# Reading a nanobody interface, side chain by side chain

Our target was holo-[acyl-carrier-protein] synthase from unclassified Gemmatimonadota, possibly just one domain of it: MGTIGVGIDVVPVERVQEMLDRHGDRVLKRLFTPGELARATDLAHQALHLAGRLAAKEAAYKALSADGADLGIGWQSIEVERLADGRPQLVLHGPALARFRALGASRCHVSLSHDGGVAAAIVLIE

Our starting binder was a 122-residue nanobody: QVQLVESGGGSAQPGGSLRLSCAVSGSTDDIDSMGWFRQAPGKQRELVARIMELIDLINYADSVKGRFTISRDNGWNTVYLQSNSLKPEDSAVYYCNVALLSEDGLYLYNYWGQGTQVTVSS

In silico complex, binder last:
């Protein structure tokens, strides 16, 4: 069983903070699921948490796009959850899930990290 | 519903410049991104430049960085691509693109213009 797709993305935390300052709650509700927002309640670290989730969504989109085809995958169709042990997990909905199945994928892995004001994510689909 | 009309294409000498314009009309309330793609004969359509409105990010293809500049007007009616230092490999049909985010956020609806030809002589 081999790798079907890999995506990586990095998001500057300051960029997300600027986005929040400029656009407020409206942009949050467009980019993030209610579940993702409910878990980002620590205002002191909100930009960091959301930057990680944004990086994960972008990485997942890249991993799902094998030929650069226009998949019509919106921001709410890729959701980042935390397992009980704190590890991140991706939940795919709608067109993202449909693409995942069309690729014949069975597993989706995500890893998040941050340092130096940058959040990074890698997504592997097999 | 969004309608896109490109203009500004044409012929240029190597090292020359062209400014592409895209008139955008219709419902623009849910714009996720606005941008330019291009397709050369025998190749797949590729991203040239894109403004991602929700996250205030501009992406450029590596092949055009430093030479091309994307911009838009404040009314969201026009997207521009200033194409400087043109090379023969920039020859392609250039397409304007607008992506609208669905109300539930699950889908992106892509709208495309008819395309405008850019030809850079060798």
């Amino acid at each position: 069983m081999g790798t079907i797709g890999v995506g990586i993305d990095v998001v500057p935390v300051e960029r997300v903070q600027e986005m929040l300052d400029r656009h407020g709650d409206r942009v949050l509700k467009r980019l993030f699921t209610p579940g993702e927002l409910a878990r980002a309640t620590d205002l002191a670290h909100q930009a960091l948490h959301l930057a990680g989730r944004l990086a994960a969504k972008e990485a997942a989109y890249k991993a799902l796009s094998a030929d650069g085809a226009d998949l019509g995958i919106g921001w709410q169709s890729i959701e980042v959850e935390r397992l009980a042990d704190g590890r991140p997990q991706l939940v795919l909905h709608g067109p993202a899930l449909a693409r995942f199945r069309a690729l014949g994928a069975s597993r989706c892995h995500v890893s998040l990290s941050h340092d130096g004001g940058v959040a990074a994510a890698i997504v592997l689909i097999e | 519903q969004v309608q896109l009309v490109e203009s500004g294409g044409g012929s240029a000498q190597p090292g020359g410049s062209l400014r592409l314009s895209c008139a955008v009309s219709g419902s623009t309330d849910d714009i996720d991104s606005m941008g330019w793609f291009r397709q050369a004969p025998g190749k797949q359509r590729e991203l040239v430049a894109r403004i991602m409105e929700l996250i205030d990010l501009i992406n450029y293809a590596d092949s055009v960085k430093g030479r091309f500049t994307i911009s838009r007007d404040n009314g969201w009616n026009t997207v521009y691509l200033q194409s400087n230092s043109l090379k023969p490999e920039d020859s392609a049909v250039y397409y304007c693109n607008v992506a609208l985010l669905s109300e539930d956020g699950l889908y992106l609806y892509n709208y495309w213009g008819q395309g405008t030809q850019v030809t850079v002589s060798s």

The site had two parts. Binder CDR2 faced the target's helices around Met19, Leu31 and Trp75, while CDR3 ran along target residues Gly72 to Ser77. Target Arg30 touched all three CDRs.

All structures and outcomes here were computed, and none was checked by experiment. Numbering runs sequentially along each chain rather than by an antibody scheme. Changes always refer to the binder, and each variant was compared with its parent, the best design up to that point.

## 1. L57R

L57R was expected to enhance affinity. In CDR2, the leucine had only grazed target Arg15. Arginine formed a salt bridge with target Asp9 and a hydrogen bond to the backbone of Val10, which apparently outweighed having the positive Arg15 nearby. This variant became the parent.

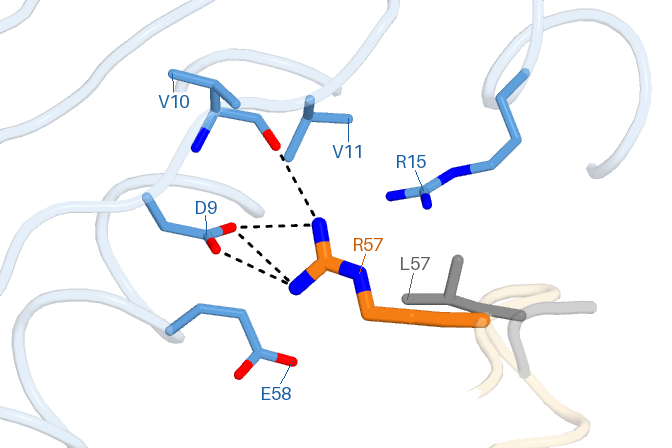
L57R beside target Asp9, Val10, Arg15 and Glu58, with the old side chain in gray, the new in orange and target residues in blue. Throughout, dashed lines are the polar contacts of just the one model drawn; a bond that most other predictions lack is treated as absent in the text.

## 2. L54I+I55M

L54I+I55M performed about like the parent in silico. Binder Leu54 had rested on target Leu31, and Ile55 on a hydrophobic patch of target Met19, Leu31, Leu54 and Trp75. Now Ile54 took over that patch, while Met55 moved toward target Val11, Arg15, Val16 and Met19. Binder Asp56 lost its salt bridge to target Arg22. It looked like an even trade, and the parent stayed.

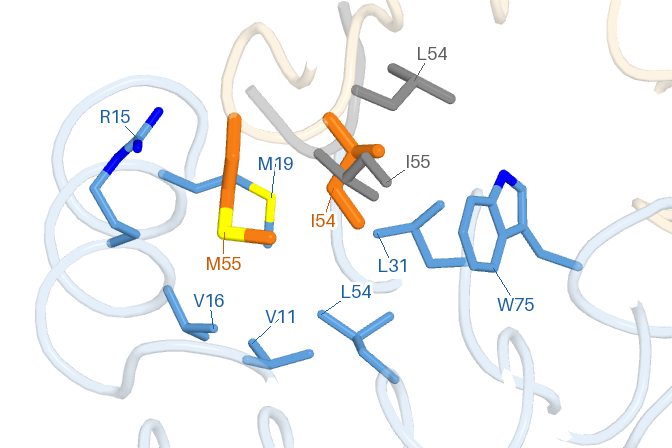
L54I+I55M among target Val11, Arg15, Met19, Leu31 and Trp75.

## 3. E53D+I55K

E53D+I55K was a far poorer predicted binder, and it was dropped. Glu53 had hardly met target His23, whereas Asp53 paired with target Arg26. Lys55 reached target Glu58 but kept only Trp75 from the hydrophobic patch. The binder also lost its Asp30 salt bridge, Met52 packing and Arg57 hydrogen bond. Two new ion pairs seemingly could not repay all that.

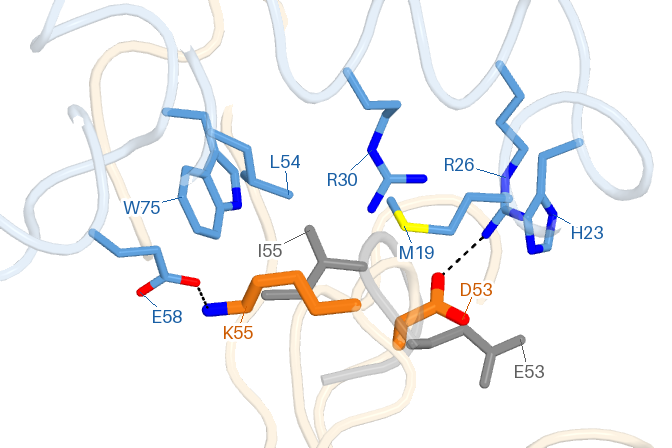
E53D+I55K near target His23, Arg26, Glu58 and Trp75.

## 4. I55Q+G105W

I55Q+G105W underperformed badly in silico and was discarded. Polar Gln55 kept target Leu31 and Trp75 but let go of Met19 and Leu54. In CDR3, Trp105 preserved the glycine's backbone hydrogen bonds with target Trp75 and Gln76, adding one to Lys29 and packing against Arg30 and Gln76. The cost could have come from polarity at 55, bulk at 105, or both.

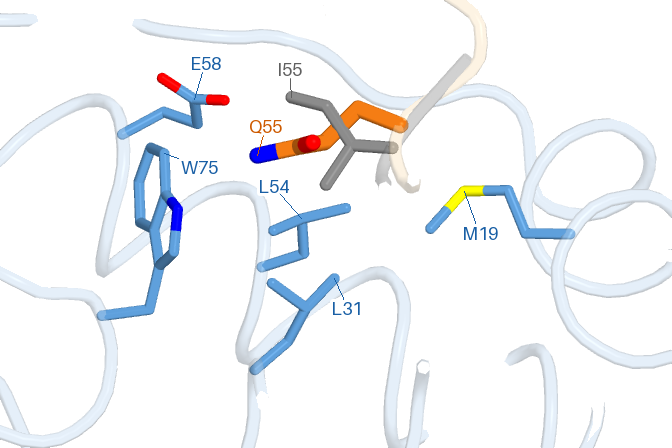
I55Q with target Met19, Leu31, Leu54 and Trp75.

## 5. M52R+L108K

M52R+L108K was a better predicted binder. In CDR2, Met52 had leaned on target Trp75, and Arg52 instead formed a salt bridge with target Glu58. In CDR3, Lys108 kept the leucine's backbone bond to target Gly72 and its packing on Gly72 and Ile73, and also touched Gly74. The salt bridge was a tempting explanation, but neither change was tested alone. Both went into the new parent.

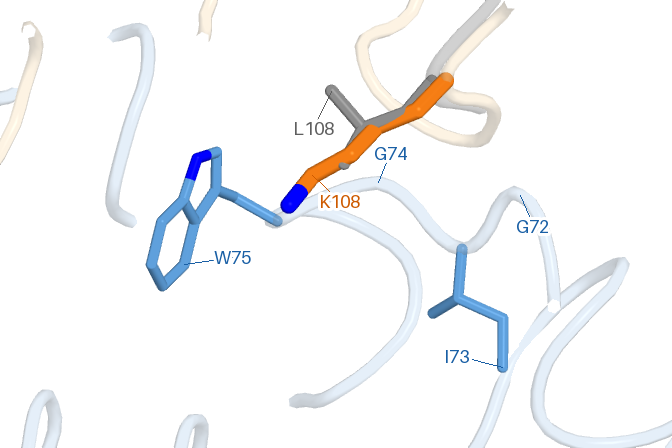
L108K along target Gly72, Ile73, Gly74 and Trp75.

## 6. Y107W

Y107W left predicted affinity essentially unchanged. Tyrosine and tryptophan both lay against target Pro95, as aromatic rings often do with proline. The larger ring found no further partner, and the parent kept its tyrosine.

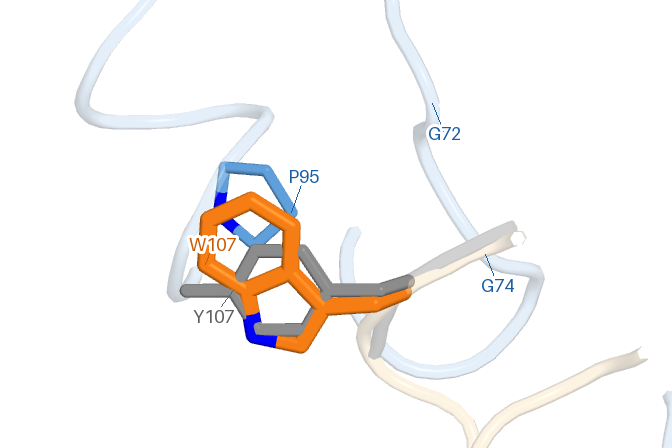
Y107W beside target Pro95, Gly72 and Gly74.

## 7. I55V+Y107L

By the score, I55V+Y107L was inferior, so it was set aside. Val55 touched target Leu31, Leu54 and Trp75, just as isoleucine did in this parent, and Leu107 still met target Pro95. The contacts did not explain the decline, though smaller side chains may have covered the same surfaces less fully.

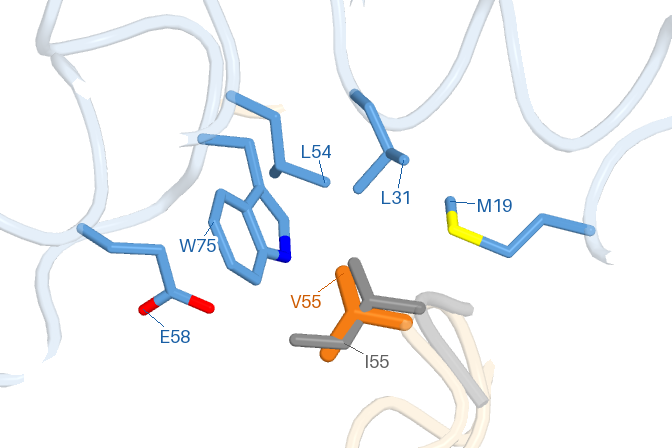
I55V facing target Leu31, Leu54 and Trp75.

## 8. R52N+I55P

R52N+I55P was expected to hurt and was not kept. Short, neutral Asn52 gave up the bridge to target Glu58 and found no stable partner. Pro55 stayed on the hydrophobic patch, even adding target Met19, but binder Leu54 left target Leu31 and Arg57 lost its hydrogen bond. Both the missing charge and a backbone constrained by proline were plausible causes.

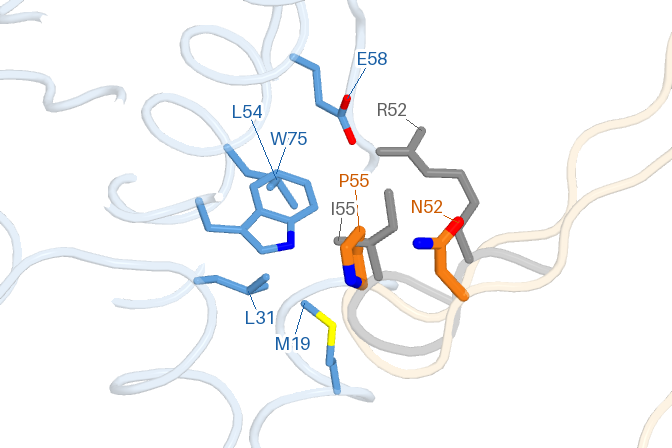
R52N+I55P near target Met19, Leu31, Glu58 and Trp75.

## 9. R57G

R57G was expected to reduce affinity sharply. In this parent, Arg57 bridged to both Asp9 and Glu58 of the target and bonded to the Val10 backbone. Glycine held no lasting contact. Binder Ile55 also slipped off target Leu31, and binder Asn110 lost a hydrogen bond to target Asp70. As a single change, this was strong evidence that Arg57 anchored the loop, and the arginine stayed.

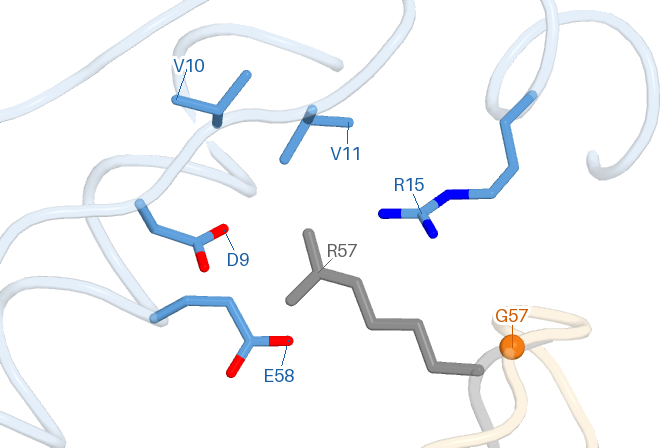
R57G opposite target Asp9, Val10 and Glu58.

## 10. G105E+K108E

G105E+K108E was far inferior by the score and went no further. Both positions kept their backbone bonds, and Glu105 even gained a salt bridge with target Arg30. Glu108, however, lost the lysine's packing on target Ile73 and Gly74. That loss, or the added negative charge on a stretch facing target Asp70, might have been responsible.

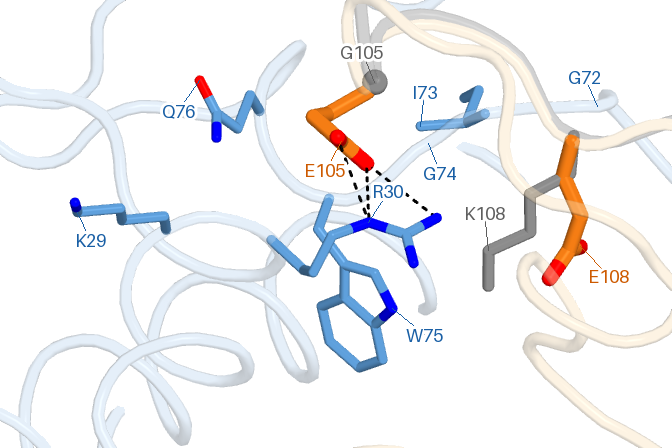
G105E+K108E with target Arg30, Gly72, Ile73, Gly74 and Gln76.

## 11. R57W

R57W underperformed the parent in silico. Tryptophan packed against target Val11, Pro12 and Arg15 but replaced none of the arginine's salt bridges or its hydrogen bond, and binder Ile55 lost target Trp75. The penalty was smaller than with glycine, suggesting that packing offered partial compensation. Arginine remained.

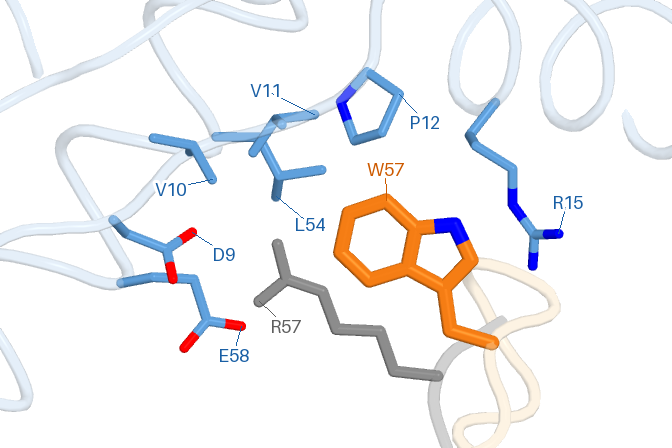
R57W near target Asp9, Val11, Pro12, Arg15 and Glu58.

## 12. R57Y+Y107M

R57Y+Y107M was a poorer predicted binder and was rejected. Tyr57 traded the arginine's polar network for contact with target Pro12 alone, while Met107 kept target Pro95 and added Gly72. Notice how the acids found other partners: binder Arg52 switched to target Asp9, and binder Arg50 took up Glu58. Judging from the single changes at 57, losing that arginine was the likelier cause.

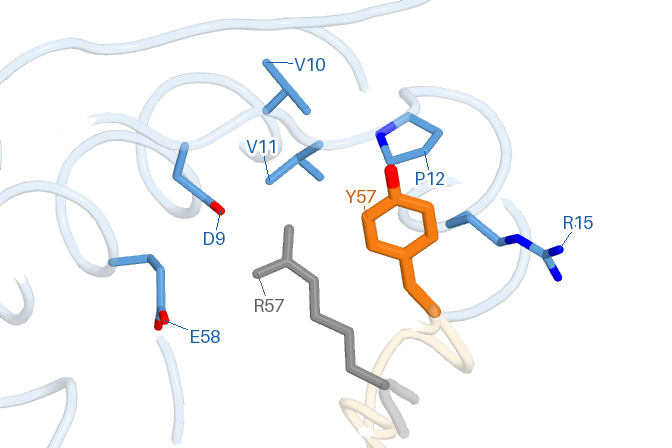
R57Y beside target Asp9, Pro12 and Glu58.

## 13. L54F+G105Y

L54F+G105Y was expected to hurt severely, and the parent stood. Phe54 extended the leucine's packing from target Arg30 and Leu31 to Met19 and Val27. Tyr105 kept the backbone bonds and leaned on target Lys29, Arg30 and Gln76. But binder Ile55 lost target Leu31 and Trp75. Two new rings around target Arg30 may have crowded the interface, a reminder that more contact need not mean a better fit.

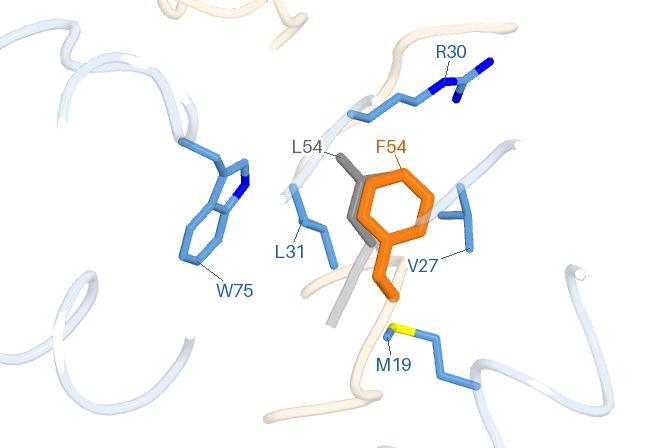
L54F among target Met19, Val27, Arg30 and Leu31.

## 14. L54S+K108R

With L54S+K108R, the score was about level. Ser54 exchanged the leucine's packing on target Arg30 and Leu31 for a hydrogen bond to Arg30 and contact with Trp75. Arg108 kept the positive charge and the backbone bond but packed only on target Gly72. Binder Asp30 lost its salt bridge. Position 54 seemed able to accept a small polar residue, but neither change was adopted.

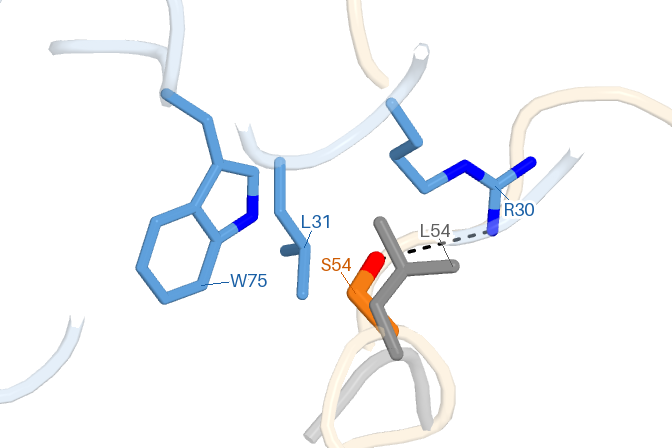
L54S with target Arg30, Leu31 and Trp75.

## 15. L101K

L101K was expected to reduce affinity. In CDR3, the leucine had packed against target Trp75. Lysine abandoned that ring and lay against target Arg30, one positive charge beside another. Lost hydrophobic contact and repulsion probably both contributed, and leucine was retained.

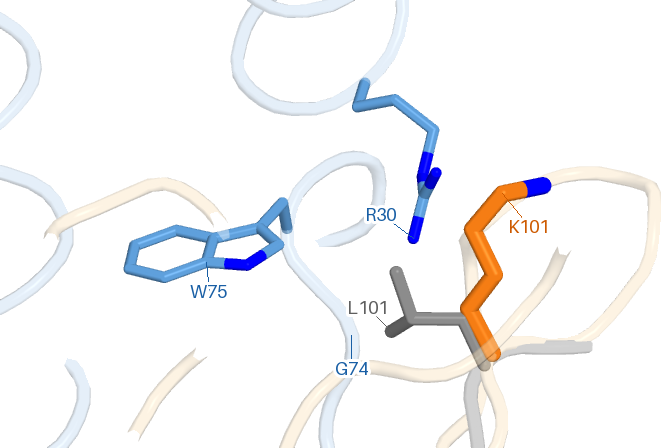
L101K between target Arg30, Gly74 and Trp75.

## 16. L101M+G105N

L101M+G105N was neither a better nor a poorer predicted binder. Uncharged Met101 preserved the packing on target Trp75 and also reached Arg30 and Gly74. Asn105 kept the glycine's backbone bonds and added hydrogen bonds to target Arg30 and the Lys29 backbone. The extra contacts brought no evident gain, so the parent was unchanged.

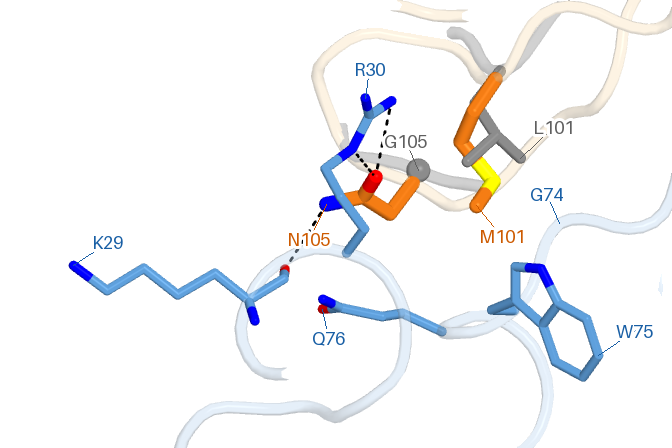
L101M+G105N near target Lys29, Arg30, Trp75 and Gln76.

## 17. D30R+G105S

D30R+G105S outperformed the parent in silico and replaced it. In CDR1, binder Asp30 had formed a salt bridge with target Arg30. The new arginine packed against that residue despite their like charges, while neighboring binder Asp29 took over the bridge. Ser105 kept the backbone bonds, touched target Gln76 and added a hydrogen bond to the backbone of target Arg30. Binder Ile55 lost target Leu31. The relocated bridge and the compact serine might both have mattered, but their effects were not separated.

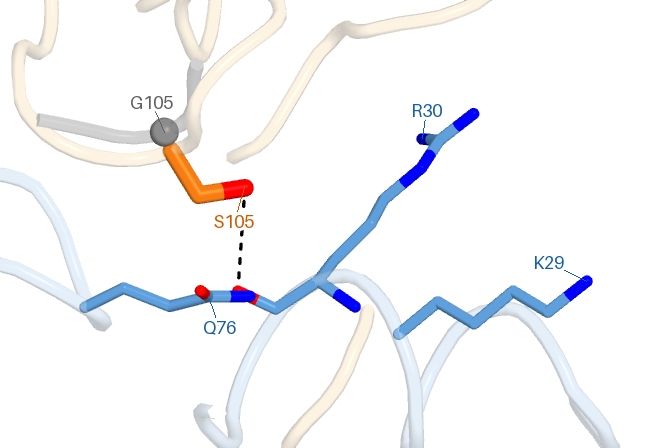
G105S beside target Lys29, Arg30 and Gln76.

## The resulting design and what the target wants

The best design carried D30R+M52R+L57R+G105S+L108K. It was a far better predicted binder than the start, with a confidently modelled interface, and this was its sequence: QVQLVESGGGSAQPGGSLRLSCAVSGSTDRIDSMGWFRQAPGKQRELVARIRELIDRINYADSVKGRFTISRDNGWNTVYLQSNSLKPEDSAVYYCNVALLSEDSLYKYNYWGQGTQVTVSS

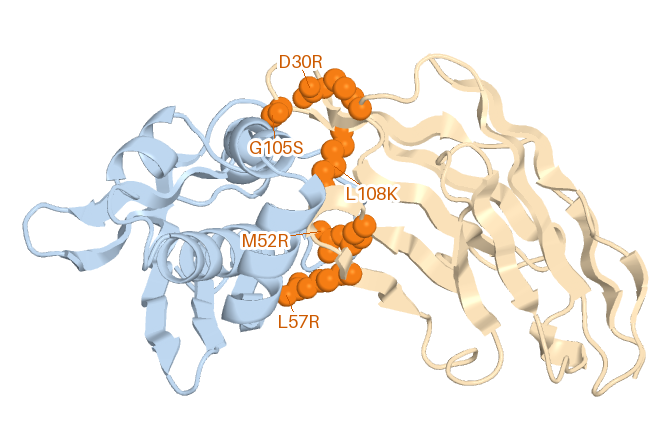
The whole final complex, with the target in pale blue, the binder in pale orange and side chains that differ from the start as orange spheres.

So what did the predictions favor? Most clearly, they favored arginine at binder position 57, reaching target Asp9, Glu58 and the Val10 backbone. Neither glycine nor an aromatic ring matched it. Arg52 offered Glu58 another partner, although its evidence came only from paired changes.

They also favored hydrophobic side chains around target Trp75: isoleucine at binder 55 and leucine, or perhaps methionine, at 101. Lysine at 101 was unfavorable, as were the paired variants that made 55 polar, charged or smaller. Position 54 appeared more tolerant. Binder Asp29 and Asp56 supplied acids for target Arg30 and Arg22.

In CDR3, the favored arrangement was a run of backbone hydrogen bonds from binder 105, 106 and 108 to the target's Gly72 to Gln76 stretch. It went with a small residue at 105, an aromatic at 107 against target Pro95, and a positive side chain at 108. Every variant with an aromatic or glutamate at 105 fared much worse, though always alongside a second change. Above all, the predictions argued against giving up Arg57 or the hydrophobic packing merely to collect new contacts.